The target is molybdopterin synthase catalytic subunit from Pseudomonadota.

Target sequence: MDVRVQEEPFDAAAEYAAFRAADGRGATVMFTGTVRGHGADADIAAMTLEHYPAMTGKVLEDIVAEARARWPLKAVRVIHRHGRLTPGEEIVLVLTAADHRHDAFAAAQFLMDWLKTKAPFWKREETASGPRWVGAKSSDDEAAARWEK

Starting antibody Fv, numbered sequentially along each chain: VH: EVQLQESGPSLVKPSQTLSLTCSVTGDSVTAIWWSWIRKFPGNKLEYMGYISNKGSTYYHPSLKSRISITRDTSKNQYYLQLNSVTTEDTATYYCASILGYVWGAGTTVTVSS VL: DIVLTQSPATLSVTPGDSVSLSCRASQSIDTLLHWYQQKSHESPRLLIKYASTLMSGIPSRFSGSGSGTDFTLSINSVETEDFGMYFCQQIKTLPDTFGGGTKLEIK

The predicted pose of the binder on its target:
């Protein structure tokens, strides 16, 4: 199963080990994204990552299918969390495997760029002055757009 | 704080096109996904569809031949167009954020000759 | 489409009574159910998300429970501002669907 959407934490090291055991040859890329505690959003106590459950799994599966259509991937795993997350918690795991490293890297980058913009997730941050919704960034849109040819 | 306000005609003749505007204030129409929902006489609610933050759409299967949801990011608005209406389309129409966190006040549309 | 059946259709109570409203799904929707209140001449207001999470600003006398196919909205000690319509909505499978509503009215 290439895609999982879940509220509970995942064990990235265990996921990597299982992924490697199944497809232990060629190039493997692993990416994880975590909740930041600072930046443009100031001091963040927690964020809530909302999603549209009726669509989330399908959208992520379609993005993975597109990655498999563009690159000769031997394996793909995407795990994406939703719900309340605190700084340091992992939000997403992407694993790709291919015979050649440029394919594995390109696919991982494609998956992340499209997940950040096309997947139905919305961020609500809990700040010292109360909760607020966080809009999409133009840099994410530009990164995703480069894959549309 | 996000606010939504529907506008458009209160009376539409059968076979015509119903067009509604949702004006969004307090956030960008590209921030999240936005929905149209209607409530029929008798309190039956129907989810009509959404427009995503990227402009892609989903439509209820029973409406997909007649419905269009669009947006204008420069005006911070999104729109409902429903073609070939009948008296069965008489309802109160709401714009709402995805998942129902924020709703507009609603606008009642009667389809009658 | 997933059918949501709300019962009872009407519930007549005296302020101070405690009540439970039922929403039953035609197939499992896990906990992916929202509860709304709609008073006369108002738009729906989200009370409870994901079956049991109370929205900010909603009084603690409201609570939700259930998973799978059977869900309950409970109101401890009904107040006069609580009278109105209550709807459930499933958000697991498109198209999203709503229950037929329960009218909570003064006895």
């Amino acid at each position: 199963m290439d895609v999982r959407v879940q509220e509970e934490p995942f064990d990235a090291a265990a996921e990597y080990a299982a992924f490697r055991a199944a497809d232990g040859r060629g190039a493997t890329v692993m990416f994880t994204g975590t909740v930041r505690g600072h930046g443009a959003d100031a001091d963040i106590a927690a964020m809530t990552l909302e999603h549209y459950p009726a669509m989330t799994g399908k959208v992520l599966e379609d993005i993975v299918a597109e990655a498999r259509a563009r690159w000769p991937l031997k394996a793909v795993r995407v795990i994406h969390r939703h719900g309340r997350l605190t700084p340091g918690e992992e939000i997403v795991l992407v694993l790709t495997a291919a015979d050649h490293r440029h394919d594995a890297f390109a696919a991982a980058q494609f998956l992340m760029d499209w997940l950040k913009t096309k997947a139905p997730f919305w961020k609500r941050e809990e700040t010292a002055s109360g909760p607020r919704w966080v809009g999409a960034k133009s840099s994410d849109d530009e990164a995703a757009a480069r894959w549309e040819k | 704080e996000v606010q939504l306000q529907e506008s458009g005609p209160s009376l539409v003749k059968p076979s015509q096109t119903l067009s509604l505007t949702c004006s969004v204030t307090g956030d960008s129409v590209t921030a999240i996904w936005w929905s149209w929902i209607r409530k029929f006489p008798g309190n039956k609610l129907e989810y009509m569809g959404y427009i995503s933050n990227k402009g892609s759409t989903y439509y209820h299967p029973s409406l997909k031949s007649r419905i269009s949801i669009t947006r204008d990011t420069s005006k911070n608005q999104y729109y409902l167009q429903l073609n070939s209406v009948t008296t069965e389309d008489t309802a109160t129409y709401y714009c709402a954020s995805i998942l129902g966190y924020v709703w507009g006040a609603g606008t009642t549309v009667t389809v009658s000759s | 489409d997933i059918v949501l059946t709300q019962s009872p259709a009407t519930l007549s109570v005296t302020p101070g009574d405690s009540v439970s409203l039922s929403c039953r799904a035609s197939q499992s929707i896990d906990t992916l159910l929202h509860w709304y209140q709609q008073k006369s001449h108002e738009s729906p207001r989200l009370l409870i998300k994901y079956a049991s999470t109370l929205m900010s600003g909603i009084p603690s006398r409201f609570s939700g429970s259930g998973s799978g196919t059977d869900f309950t909205l409970s109101i401890n000690s009904v107040e006069t501002e609580d009278f109105g319509m209550y709807f459930c909505q499933q958000i697991k499978t498109l198209p999203d669907t709503f229950g037929g509503g329960t009218k909570l009215e003064i006895k």

None of these antibodies has been made or assayed; all structures and binding effects are predictions.

The first mutant, light K92F, ranks far worse than the starting design. Light K92, in CDR-L3, only grazes target P53 and A54, and with phenylalanine in its place no reliable complex is predicted. A flexible, charged side chain may suit this edge of the interface better than a bulky hydrophobic ring, but such marginal contacts do not explain the size of the loss.

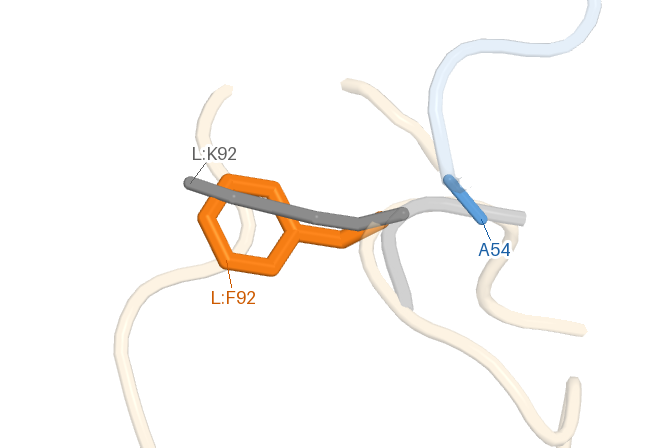
Light K92F is shown with target A54, with the old side chain in gray, the new one in orange and the target in blue. In every panel, a dashed line is a polar contact in that particular model; the text counts only contacts that most of the models share.

Light D96Q is expected to reduce affinity relative to the starting design. This CDR-L3 aspartate lies against target Y52 and forms a hydrogen bond with it. Glutamine can also form hydrogen bonds, but it is neutral and longer, so it may meet the tyrosine less favorably. The mutant's binding mode is too uncertain to confirm this, and the aspartate stays.

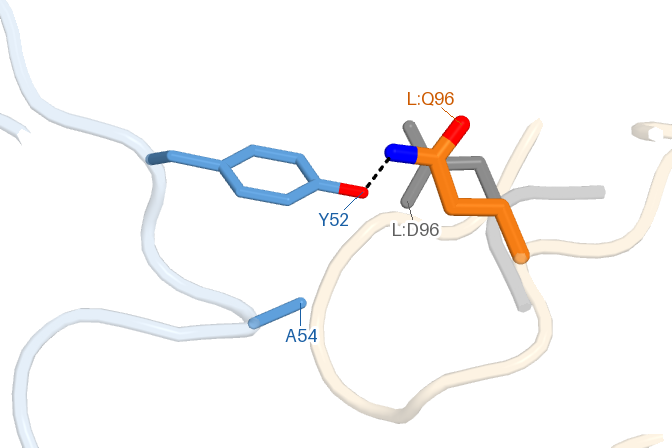
Light D96Q is shown with target Y52 and A54.

With heavy W33Y, predicted affinity is much lower than that of the starting design. The CDR-H1 tryptophan rests against target Y52, P120 and W122, a patch of aromatic and proline rings well suited to a broad indole. The mutant cannot be placed on the target with confidence. Tyrosine is still aromatic, but its smaller ring probably covers too little of this patch.

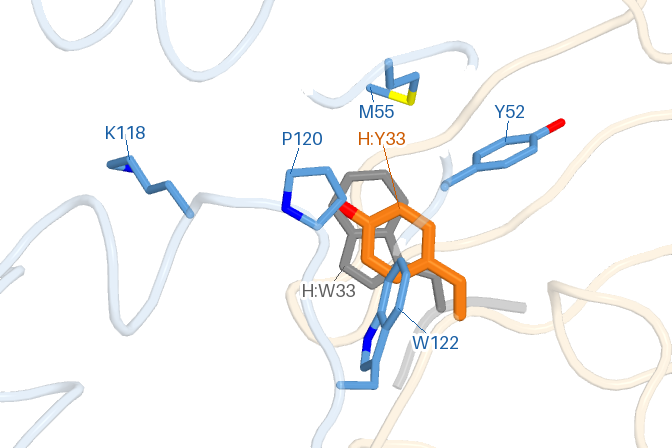
Heavy W33Y is shown with target Y52, M55, K118, P120 and W122.

The double mutant heavy L99S/light Y50K ranks far below the starting design. Heavy L99, in CDR-H3, originally contacts target Y52, while light Y50, in CDR-L2, hydrogen-bonds to target E50. Serine gives up most of the leucine's nonpolar surface. Lysine could in principle pair with the target glutamate, but no dependable structure emerges to support that. Either mutation or both could be responsible, and neither is kept.

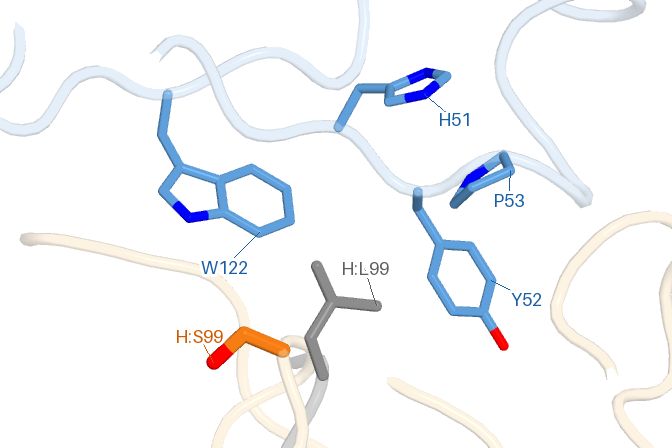
Heavy L99S, one mutation of the pair, is shown with target H51, Y52, P53 and W122.

For light L32M/Y50K, also made from the starting design, predicted affinity decreases sharply. Light L32, in CDR-L1, sits against target P53, and methionine offers a longer, more flexible hydrophobic chain there. The lysine again replaces the tyrosine that bonds to target E50, and the new contacts cannot be assigned reliably. Light Y50K is suspect because both double mutants share it, although it is not examined alone.

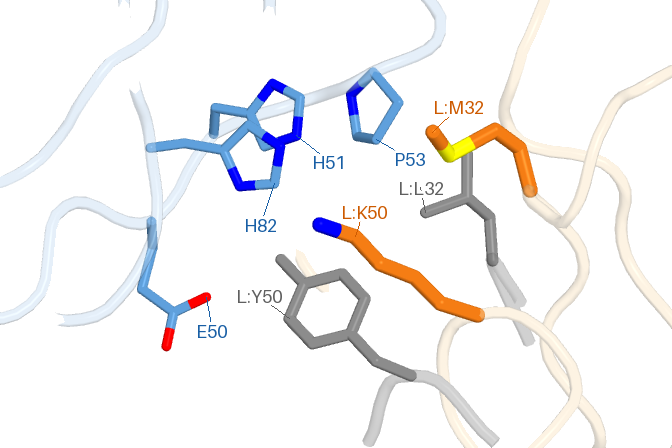
Light L32M/Y50K is shown with target E50, H51, P53 and H82.

Heavy Y50Q leaves predicted affinity about the same. The CDR-H2 tyrosine contacts target Y52 and M55. Glutamine loses the methionine contact but stays against target Y52 and adds a hydrogen bond to it, so the new polar interaction may offset the lost packing. A ring appears dispensable here, but with no clear gain the starting design remains the best design so far.

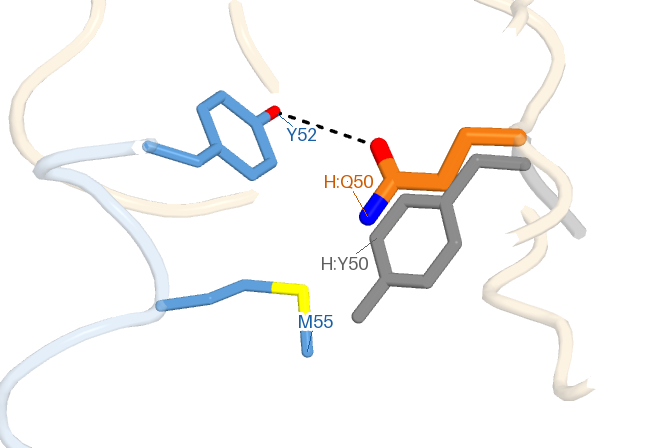
Heavy Y50Q is shown with target Y52 and M55.

Heavy Y101H is expected to enhance affinity over the starting design. In CDR-H3, the tyrosine hydrogen-bonds to target E50 and leans on target W133, whereas the smaller histidine keeps only the tryptophan contact. Elsewhere, hydrogen bonds appear between the backbone of heavy A31 and target W122, and between heavy N53 and the backbone of target T117. Heavy L99 also gains contact with target E50 and loses it with target Y52. The benefit may therefore come from the heavy chain settling differently around a more compact ring. This mutant becomes the best design so far.

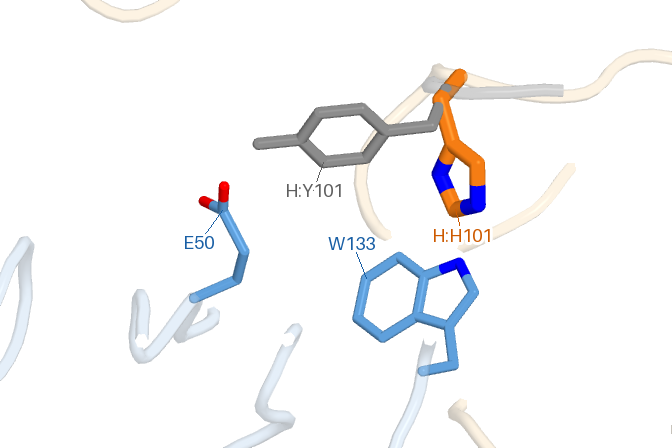
Heavy Y101H is shown with target E50 and W133.

Adding heavy L99S to that design greatly lowers predicted affinity. In this background the leucine fits against target E50, W122 and W133, while the serine mutant yields no trustworthy complex. A short polar side chain presumably cannot supply the hydrophobic surface that the tryptophans favor. Here the mutation is isolated, which suggests that it also contributes to the earlier loss with heavy L99S/light Y50K.

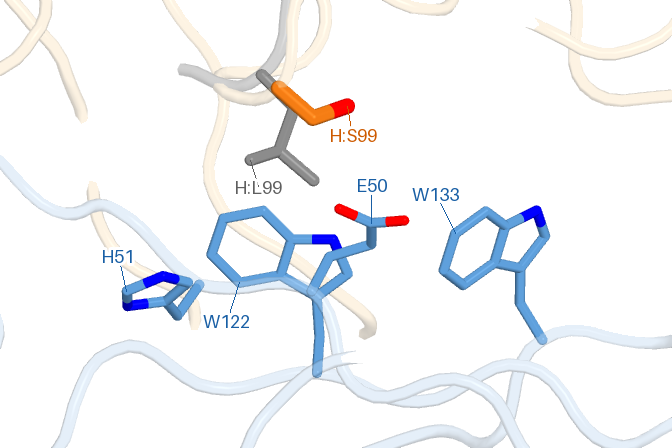
Heavy L99S is shown with target E50, H51, W122 and W133.

Heavy L99T/light K92H ranks far worse than the best design so far. It replaces both the leucine that meets target E50, W122 and W133 and the lysine that skims target P53 and A54, and the resulting binding mode is unresolved. Threonine, like serine, is shorter and more polar than leucine, which fits a need for hydrophobic reach at heavy 99. However, light K92F also ranks poorly, so the histidine may share responsibility.

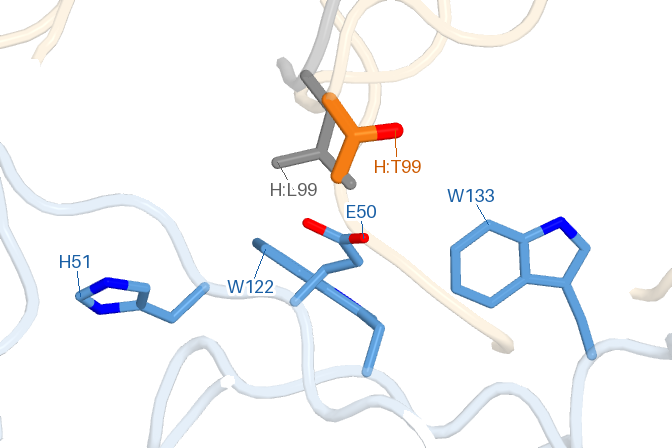
Heavy L99T, one mutation of the pair, is shown with target E50, H51, W122 and W133.

Light I91L ranks about level with the best design so far. This CDR-L3 residue makes a main-chain hydrogen bond to the backbone of target A54 with either side chain. Its packing moves from target P53 to Y52, and heavy L99 picks up contacts with target H51 and Y52. The preserved backbone bond and similar hydrophobic volume probably explain the tolerance. The added contacts bring no evident advantage, and isoleucine is retained.

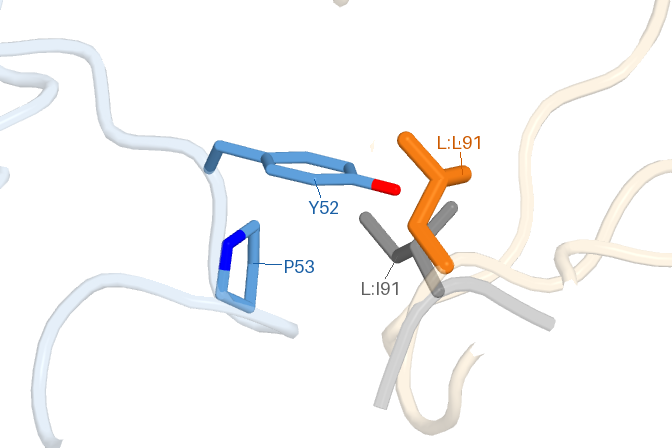
Light I91L is shown with target Y52 and P53.

Predicted affinity decreases steeply with heavy W33F. In the best design so far, the tryptophan spans target Y52, M55, V59, P120 and W122; where phenylalanine would sit is uncertain. Because phenylalanine lacks a hydroxyl, that group alone is unlikely to explain the earlier result with tyrosine. Loss of the large indole is the simpler explanation for both.

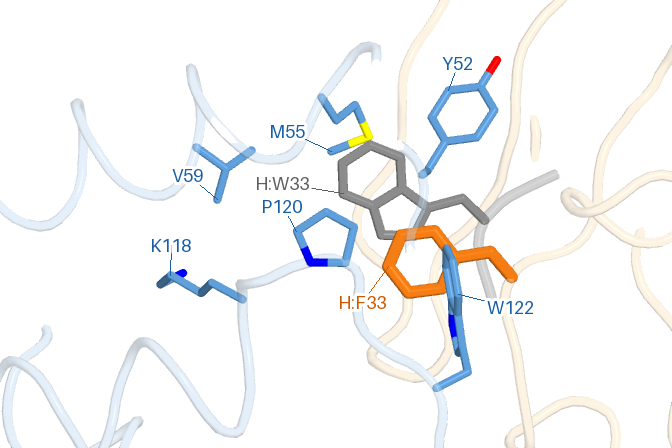
Heavy W33F is shown with target Y52, M55, V59, K118, P120 and W122.

With heavy I32M, predicted affinity is much higher than that of the best design so far. Both isoleucine and methionine at this CDR-H1 position lie against target W122, so a change of partners does not explain the gain. Methionine is unbranched and carries a polarizable sulfur, which may let it fit the indole more closely than a β-branched isoleucine can. The best design so far now carries heavy I32M/Y101H.

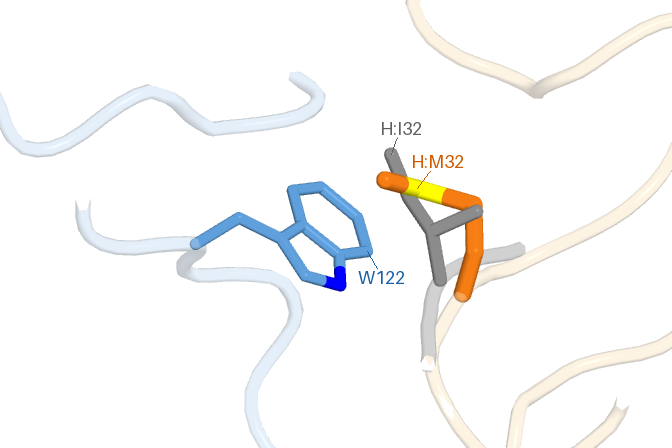
Heavy I32M is shown with target W122.

On this background, heavy W33V is expected to reduce affinity severely. The tryptophan it replaces still reaches target Y52, M55, V59, P120 and W122, and no convincing bound arrangement is found for the mutant. Valine is hydrophobic but probably much too small to bridge these residues. As with tyrosine and phenylalanine, the result points to the size and shape of tryptophan, which is kept.

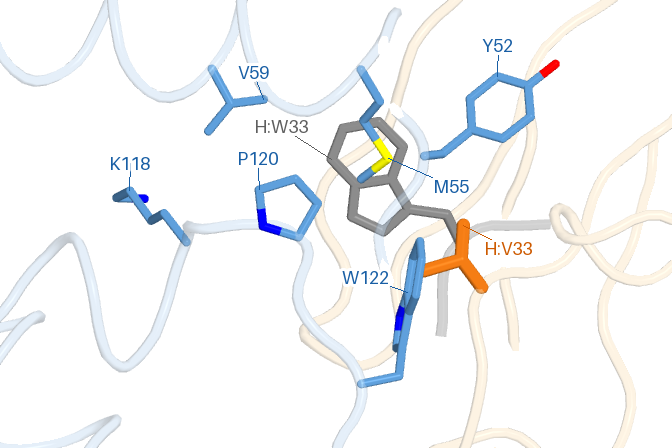
Heavy W33V is shown with target Y52, M55, V59, K118, P120 and W122.

Heavy I98V/light L32D ranks better than the best design so far. In CDR-H3, shortening isoleucine to valine preserves contact with target Y52 but gives up target W122. In CDR-L1, aspartate lies against target P53 as leucine does. Nearby, light K49 and Y50 gain packing against target E50, light Y50 also meets target P53, and heavy L99 loses its contact with target E50. A small shift that seats the light chain more closely could account for the improvement, but neither mutation can be credited separately. Both are kept.

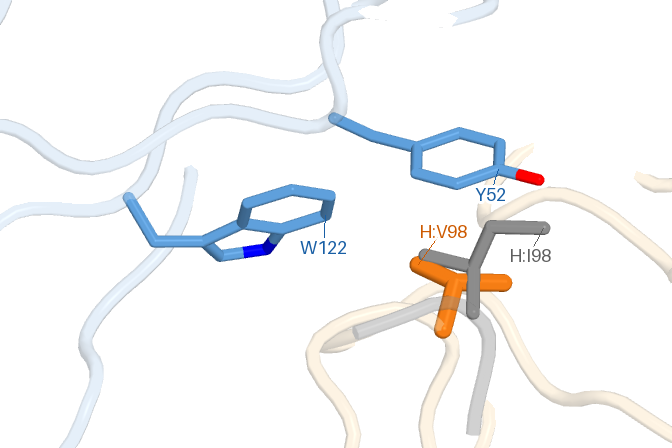
Heavy I98V, one mutation of the pair, is shown with target Y52 and W122.

The best design overall carries heavy I32M/I98V/Y101H and light L32D. It ranks far better than the starting design, and its interface is predicted with confidence.

Final sequence: VH: EVQLQESGPSLVKPSQTLSLTCSVTGDSVTAMWWSWIRKFPGNKLEYMGYISNKGSTYYHPSLKSRISITRDTSKNQYYLQLNSVTTEDTATYYCASVLGHVWGAGTTVTVSS VL: DIVLTQSPATLSVTPGDSVSLSCRASQSIDTDLHWYQQKSHESPRLLIKYASTLMSGIPSRFSGSGSGTDFTLSINSVETEDFGMYFCQQIKTLPDTFGGGTKLEIK

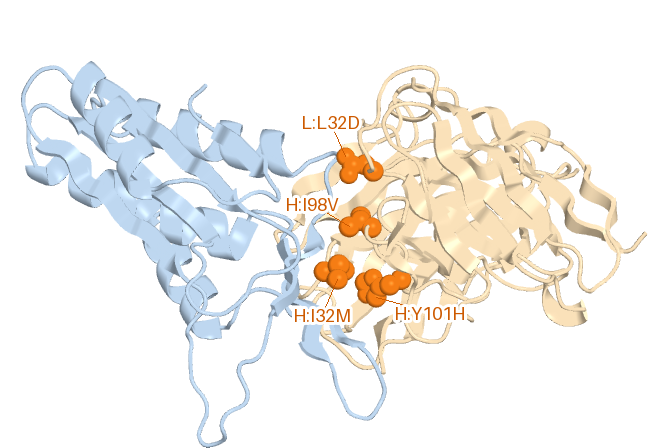
The final complex is shown with the target in pale blue, the antibody in pale orange and the side chains that differ from the start as orange spheres.

Against this target, the predictions favor a hydrophobic heavy-chain surface fitted to target Y52, W122 and W133. The clearest preferences are tryptophan at heavy 33, covering the patch formed by target Y52, M55, V59, P120 and W122; methionine at heavy 32, against target W122; and leucine at heavy 99, reaching both target tryptophans. At heavy 101, compact histidine is preferred to tyrosine, even at the cost of a hydrogen bond. Valine at heavy 98 and aspartate at light 32 are favored as a pair.

Around this core, the predictions favor keeping aspartate at light 96 to bond with target Y52, lysine at light 92 and, less certainly, tyrosine at light 50. The final model also retains salt bridges from heavy K54 to target D141 and from light K49 to target E50, although no mutant probes them. There is latitude at heavy 50, which accepts glutamine, and at light 91, where leucine preserves the backbone bond to target A54. For higher predicted affinity, the changes to avoid are smaller side chains at heavy 33, short polar ones at heavy 99, glutamine at light 96, phenylalanine at light 92 and possibly lysine at light 50.